Client: The target is a bacterial cyclophilin-like domain-containing protein: MKIRIVAGETILSATLDDSAAARDFASLLPMQLILKDYASTEKIADLPRKLDVGDAPRSYEPAKGDITYYAPWGNLAIFYRDFSDSAGLVRLGSFDGAIDALRNDEPFAVRLEPAD
The starting antibody Fv, numbered sequentially along each chain, is: VH: QVQLQQSDAELVKPGASVKISCKASGYDFTSSYIHWVKQKPEQGLEWIGYINVDLGLTKYNEKFKGKATLTADKSSSTAYMQLNSLTSEDSAVYFCKMGSGDYWGQGTTLTVSS VL: DIVMTQSQKFMSTSLGNRVSVTCKASQNIHSQLAWFQQKPGQSPKTLIYSASWRYSGVPDRFTGSGSGTDFTLTINNVQSEDLAEYFCQQGKSVTQTFGGGTKLEIK

Consultant: All structures and binding effects here are computed predictions, not experimental findings.

Client: Are heavy-chain Thr30→Val and Leu57→Tyr with light-chain Tyr55→Asp favourable for binding?

Consultant: Probably unfavourable, the prediction says, and the variant cannot be placed reliably. Valine cannot keep heavy-chain Thr30's hydrogen bond to target Lys36, which may matter. The other two positions start with little or no contact.

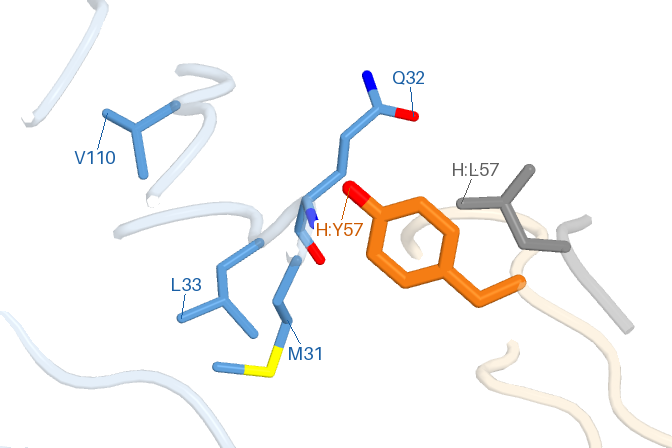
Heavy-chain Leu57→Tyr, overlaid on the earlier pose near target Gln32 and Leu33, with the old side chain gray, the new orange and the target blue. The close-ups each come from a single predicted structure, whose polar contacts are dashed; the description keeps to bonds found in a majority of the models.

Client: Does binding survive heavy-chain Ser32→His and Leu55→Phe intact?

Consultant: Yes, predicted binding improves, making this the current lead. Serine only grazes target Asp46, whereas histidine hydrogen-bonds to it and rests against Trp73 and Asn75. Phenylalanine adds target Leu33 to leucine's contacts with Gln32 and Ile34. Both larger side chains plausibly fill spare space.

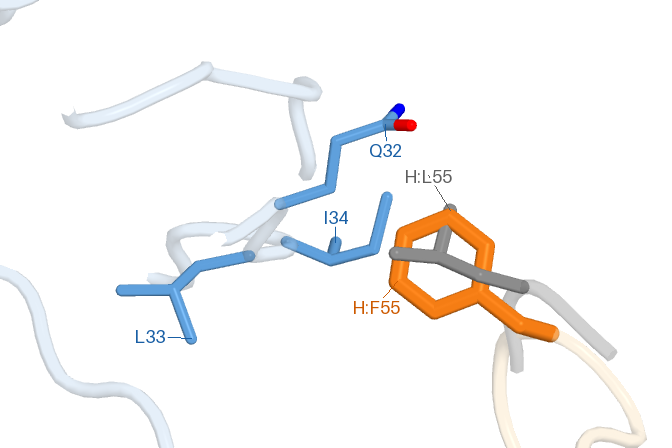
Heavy-chain Leu55→Phe beside target Gln32, Leu33 and Ile34.

Client: Is binding enhanced by heavy-chain His32→Arg with light-chain Gly91→Trp?

Consultant: No, it is predicted to fall sharply, with no dependable pose. Histidine's fit against target Asp46, Trp73 and Asn75 is given up, and a bulky ring replaces a glycine near target Arg49 and Lys50. Either could be responsible.

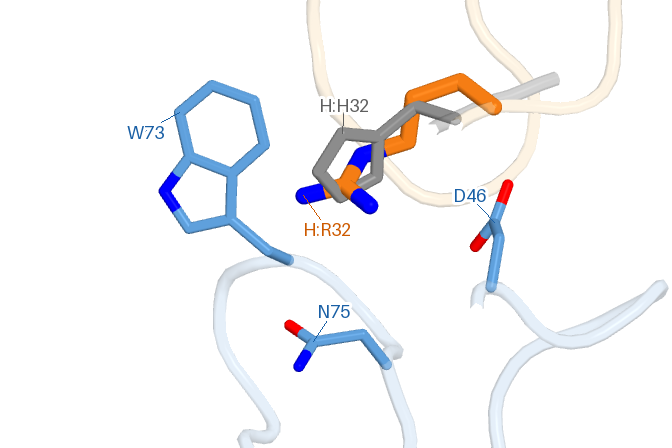
Heavy-chain His32→Arg with target Asp46, Trp73 and Asn75.

Client: Are light-chain Ser52→Asn and Gly91→Arg favourable?

Consultant: No, strongly unfavourable in the model, which finds no convincing arrangement. The serine hydrogen-bonds to target Arg58 in the current lead, and a new positive charge near target Arg49 and Lys50 may be repelled.

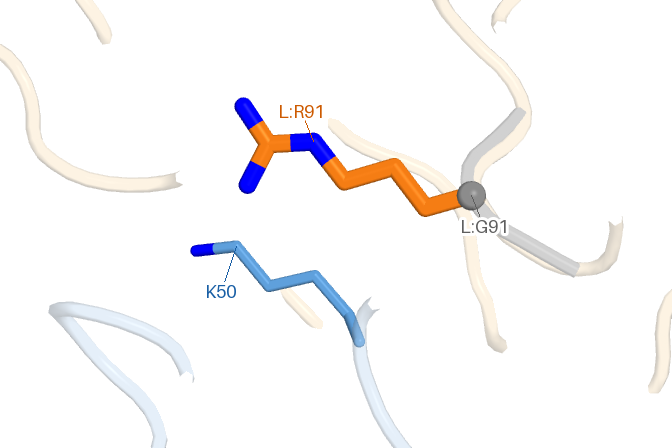
Light-chain Gly91→Arg, overlaid on the earlier pose near target Lys50.

Client: Does binding hold up under light-chain Gln32→Asn and Thr95→Pro?

Consultant: Yes, it is predicted to improve, and this becomes the current lead. The shorter asparagine keeps target Asp52 but loses glutamine's hydrogen bonds to Asp24 and the Lys50 backbone. Position 95 makes no steady contact either way. Heavy-chain Ser100 and light-chain Tyr49 gain contacts with target Lys50, so the benefit may be indirect.

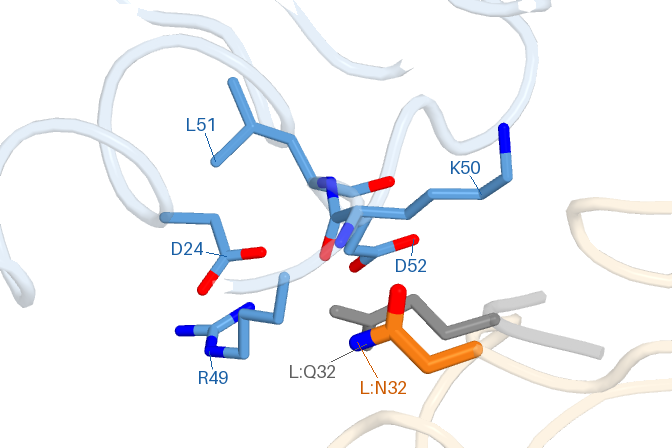
Light-chain Gln32→Asn near target Asp24, Lys50 and Asp52.

Client: Do heavy-chain Ser31→Tyr and Ser100→Tyr enhance binding?

Consultant: No, computed binding is greatly diminished. Tyr31 gains packing against target Lys36 and Ile44, while Tyr100 trades serine's hydrogen bond with target Lys50 for one to the Arg49 backbone. Heavy-chain Val2 and His32 lose target Trp73 and Asn75, respectively, so the rings may displace their neighbours.

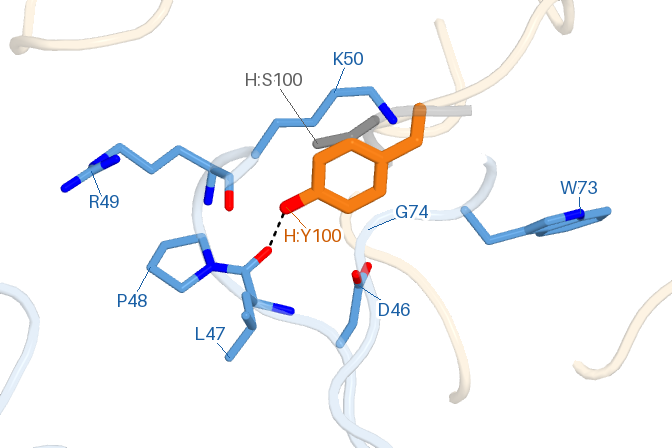
Heavy-chain Ser100→Tyr with target Arg49, Lys50 and Gly74.

Client: Is heavy-chain Asp54→Gln with light-chain Trp53→Ser a favourable change?

Consultant: No, it is predicted to be highly unfavourable, and the pose becomes uncertain. Neutral glutamine cannot keep aspartate's salt bridge to target Lys36. Serine is too small to replace tryptophan's broad cover of target Val53, Arg58, Ala71, Gly88 and Val90.

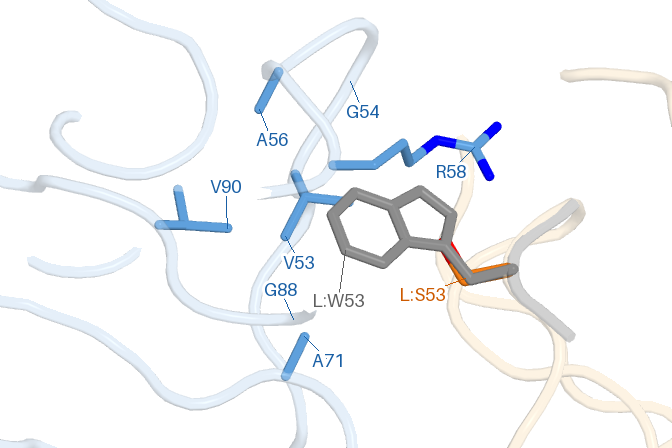
Light-chain Trp53→Ser, overlaid on the earlier pose near target Val53, Arg58 and Ala71.

Client: Does binding survive heavy-chain Tyr33→Gln with light-chain Asn32→Gly and Tyr49→Trp?

Consultant: No, predicted binding weakens greatly, and no trustworthy pose emerges. In the current lead, Tyr33 lies along target Asp46, Leu47 and Pro48, Asn32 meets Asp52, and Tyr49 covers Lys50, Ala71 and Pro72. This step alters all three patches, so the cause is unresolved.

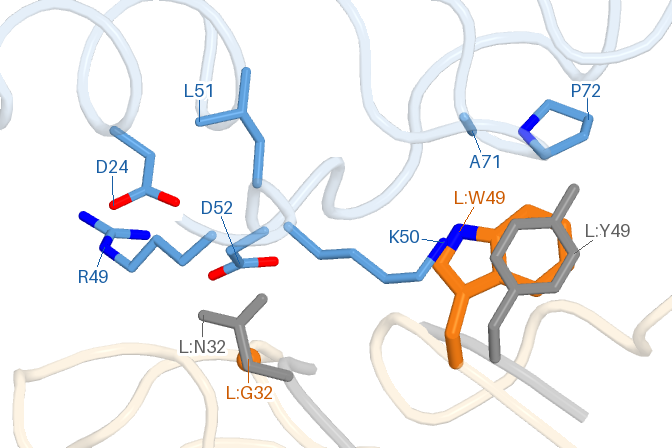
Light-chain Tyr49→Trp and Asn32→Gly near target Lys50, Asp52, Ala71 and Pro72.

Client: Is binding enhanced by heavy-chain Gly101→Val with light-chain Tyr49→Arg?

Consultant: No, the model expects a steep drop and cannot settle on a pose. Valine may crowd target Pro72 and Trp73, which glycine just brushes, while arginine replaces a packing ring with a positive charge beside target Lys50.

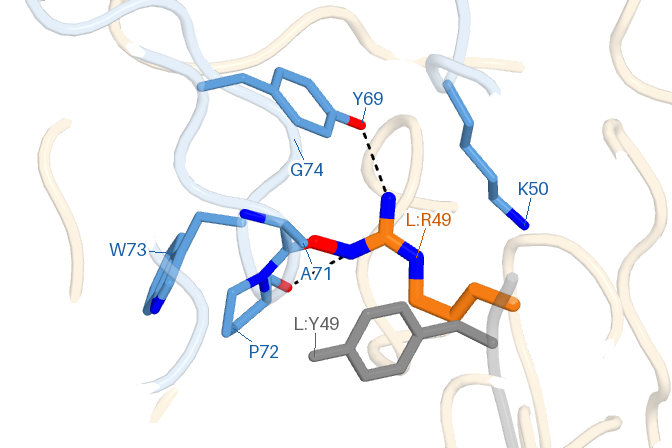
Light-chain Tyr49→Arg near target Lys50, Ala71 and Pro72.

Client: Are heavy-chain Leu57→Ile and Gly99→Gln with light-chain Ser52→Thr favourable?

Consultant: No, markedly unfavourable by prediction. Position 57 still makes no steady contact, threonine keeps the hydrogen bond to target Arg58, and glutamine reaches target Pro48 and Arg49. Other contacts shift both ways, without clearly explaining the loss.

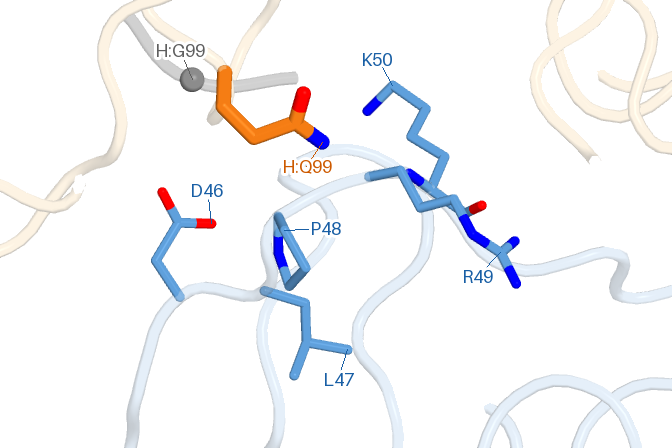
Heavy-chain Gly99→Gln beside target Asp46, Pro48 and Arg49.

Client: Does binding stay intact with light-chain Trp53→Glu and Gly91→Val?

Consultant: No, it weakens severely in the prediction, leaving the placement unclear. Glutamate might pair with target Arg58, but probably cannot replace tryptophan's packing on Val53, Ala71 and Val90. The effect of valine near target Arg49 cannot be separated out.

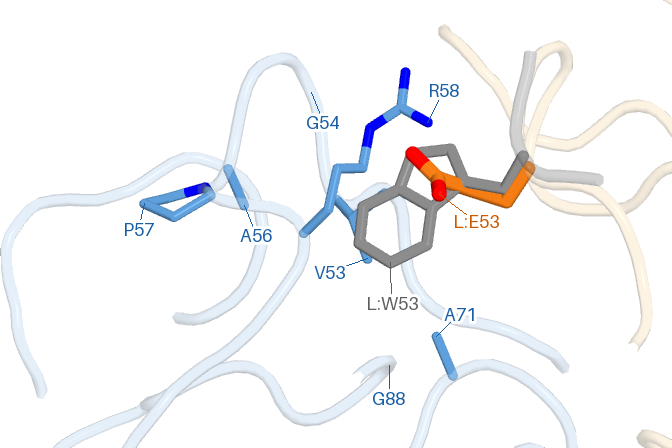
Light-chain Trp53→Glu, overlaid on the earlier pose near target Val53, Arg58 and Ala71.

Client: Do heavy-chain Phe55→Met and light-chain Gly91→Trp enhance binding?

Consultant: No, modelled binding is much diminished. Methionine keeps target Gln32 and Ile34 but misses Leu33, as leucine did, suggesting a ring suits this patch. Tryptophan reaches target Lys50, evidently without compensating.

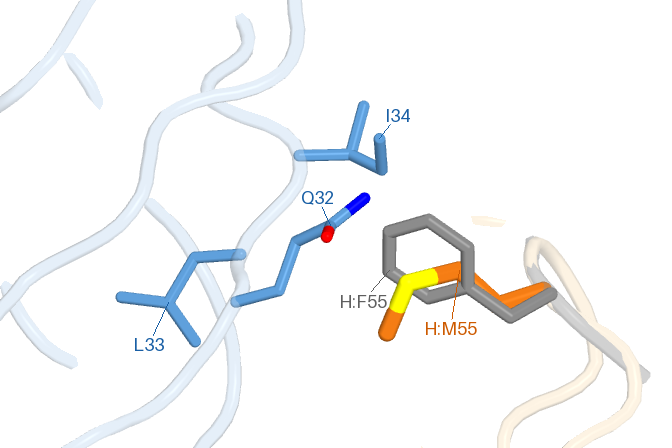
Heavy-chain Phe55→Met beside target Gln32, Leu33 and Ile34.

Client: Are light-chain Tyr49→Leu and Tyr55→Leu favourable?

Consultant: No, the prediction is strongly unfavourable. Leu49 keeps target Lys50 and Ala71 but loses Pro72. Leu55, lacking a hydroxyl, forfeits hydrogen bonds to target Lys50 and the Pro72 backbone. This patch seems to want tyrosine's flat ring and polar tip.

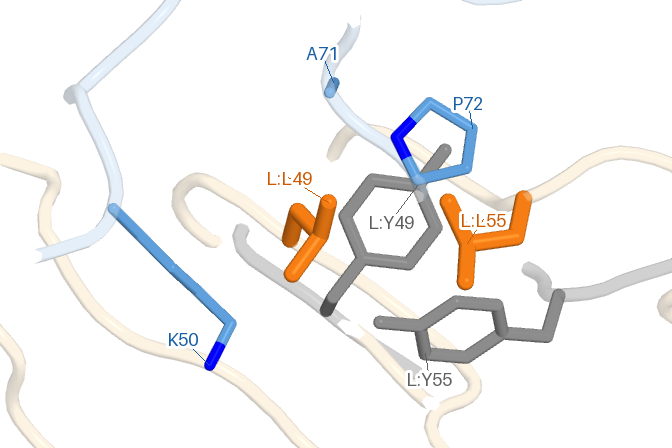
Light-chain Tyr49→Leu and Tyr55→Leu with target Lys50, Ala71 and Pro72.

Client: Does binding survive heavy-chain Tyr33→Asn and Asp54→Leu with light-chain Tyr49→His?

Consultant: No, it is expected to weaken greatly. Asn33 retains the backbone hydrogen bond to target Asp46 but loses Leu47 and Pro48. Leu54 gains target Pro107 but drops the Lys36 salt bridge, and His49 no longer reaches target Lys50. Heavy-chain Phe55 also slips off target Gln32 and Leu33.

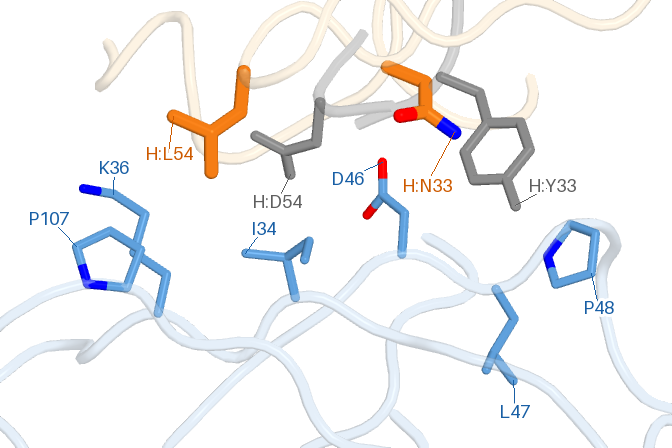
Heavy-chain Tyr33→Asn and Asp54→Leu near target Lys36, Asp46 and Pro48.

Client: Is binding enhanced by heavy-chain Ser31→Ile and Ser100→Ile?

Consultant: No, it is predicted to drop heavily, with no reliable docking. Ser31 skims target Lys36, Ile44 and Asp46, and Ser100 sits against Lys50. As with the tyrosine pair, at least one site may need a small side chain.

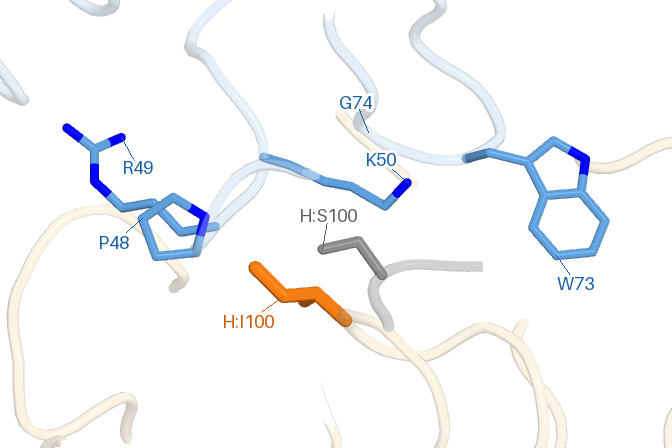
Heavy-chain Ser100→Ile near target Lys50 and Trp73.

Client: Is heavy-chain Tyr33→Val with light-chain Gly91→Asp favourable?

Consultant: No, very unfavourable in the model, and the pose is unresolved. Valine probably cannot span target Asp46 to Pro48 as tyrosine does. Aspartate looks complementary to target Arg49, but does not rescue the pair.

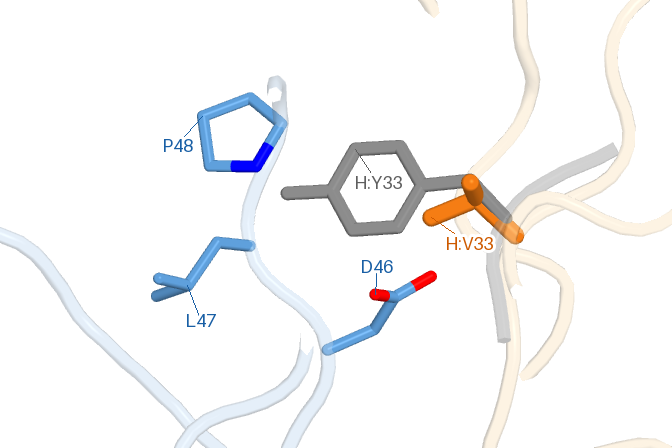
Heavy-chain Tyr33→Val, overlaid on the earlier pose near target Asp46, Leu47 and Pro48.

Client: Does binding survive heavy-chain Gly99→Gln with light-chain Gly91→Ile and Lys92→Arg?

Consultant: Yes, predicted binding improves, and this becomes the current lead. Where glycine hardly reached the target, glutamine hydrogen-bonds to Asp46 and the Leu47 and Gly74 backbones, though heavy-chain His32 loses its Asp46 bond. Isoleucine packs against target Arg49 and Lys50, with a backbone hydrogen bond to Arg49. Arg92 keeps the salt bridge to target Asp24 without lysine's close approach to the like-charged Arg49. Gly99→Gln also appeared in a losing step, so its value may depend on its partners.

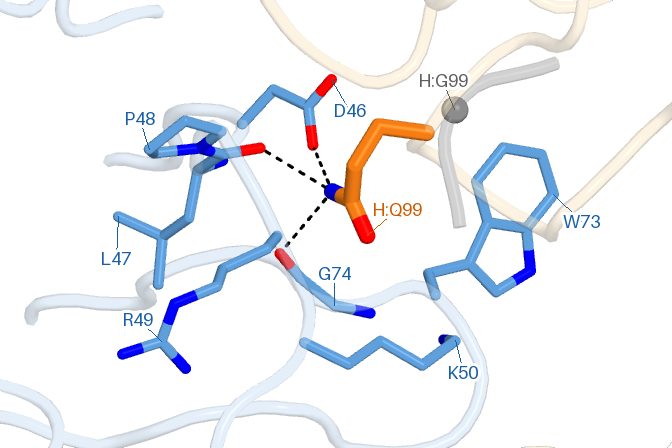
Heavy-chain Gly99→Gln with target Asp46, Leu47, Pro48, Arg49 and Gly74.

Client: Do heavy-chain His32→Arg, Tyr33→Ala and Asp54→Thr enhance binding?

Consultant: No, computed binding is sharply diminished, with no credible pose. His32 now only grazes target Asp46, and Asp54 rests on Ile34. Removing Tyr33's ring from target Asp46, Leu47 and Pro48 is a plausible cause, though not isolated.

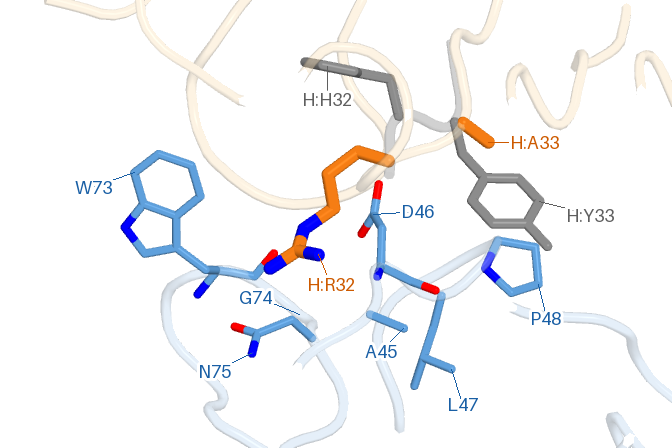
Heavy-chain Tyr33→Ala and His32→Arg, overlaid on the earlier pose near target Asp46, Pro48 and Trp73.

Client: Which design is best overall?

Consultant: The current lead, predicted to bind far better than the start, with a confidently modelled interface. It carries heavy-chain Ser32→His, Leu55→Phe and Gly99→Gln, and light-chain Gln32→Asn, Gly91→Ile, Lys92→Arg and Thr95→Pro.
Its sequence is: VH: QVQLQQSDAELVKPGASVKISCKASGYDFTSHYIHWVKQKPEQGLEWIGYINVDFGLTKYNEKFKGKATLTADKSSSTAYMQLNSLTSEDSAVYFCKMQSGDYWGQGTTLTVSS VL: DIVMTQSQKFMSTSLGNRVSVTCKASQNIHSNLAWFQQKPGQSPKTLIYSASWRYSGVPDRFTGSGSGTDFTLTINNVQSEDLAEYFCQQIRSVPQTFGGGTKLEIK

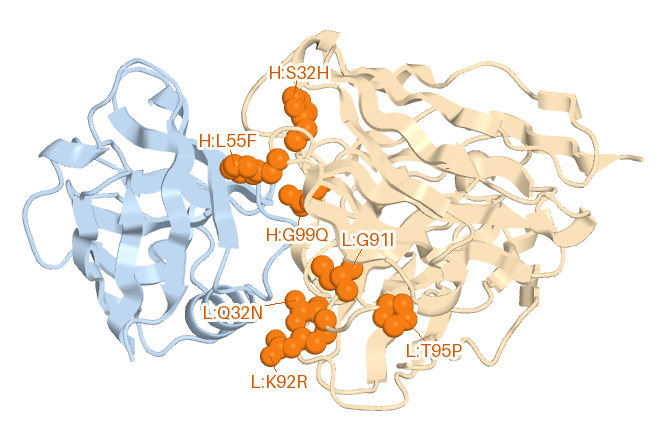
The final complex, target pale blue and binder pale orange, with side chains that differ from the start as orange spheres.

Client: What does this target want from a binder?

Consultant: The predictions favour aromatic cover: heavy-chain Tyr33 on target Asp46 to Pro48, heavy-chain Phe55 on Gln32 to Ile34, and heavy-chain Tyr27, Phe29 and Tyr103 around Trp73. Light-chain Trp53 covers target Val53, Arg58 and Ala71, while light-chain Tyr49 and Tyr55 meet Lys50.

They also favour matched polar partners: heavy-chain Gln99 at target Asp46, heavy-chain Asp28 opposite Lys36, and light-chain Asn32 and Arg92 at Asp24. At light-chain position 91, beside target Arg49 and Lys50, only isoleucine features in an improvement; tryptophan, arginine, valine and aspartate appear in losing combinations.

They argue against replacing the interface rings, enlarging heavy-chain Ser31 and Ser100 together, or adding positive charge beside target Lys50. Since every step combines substitutions, each single-position preference remains an inference.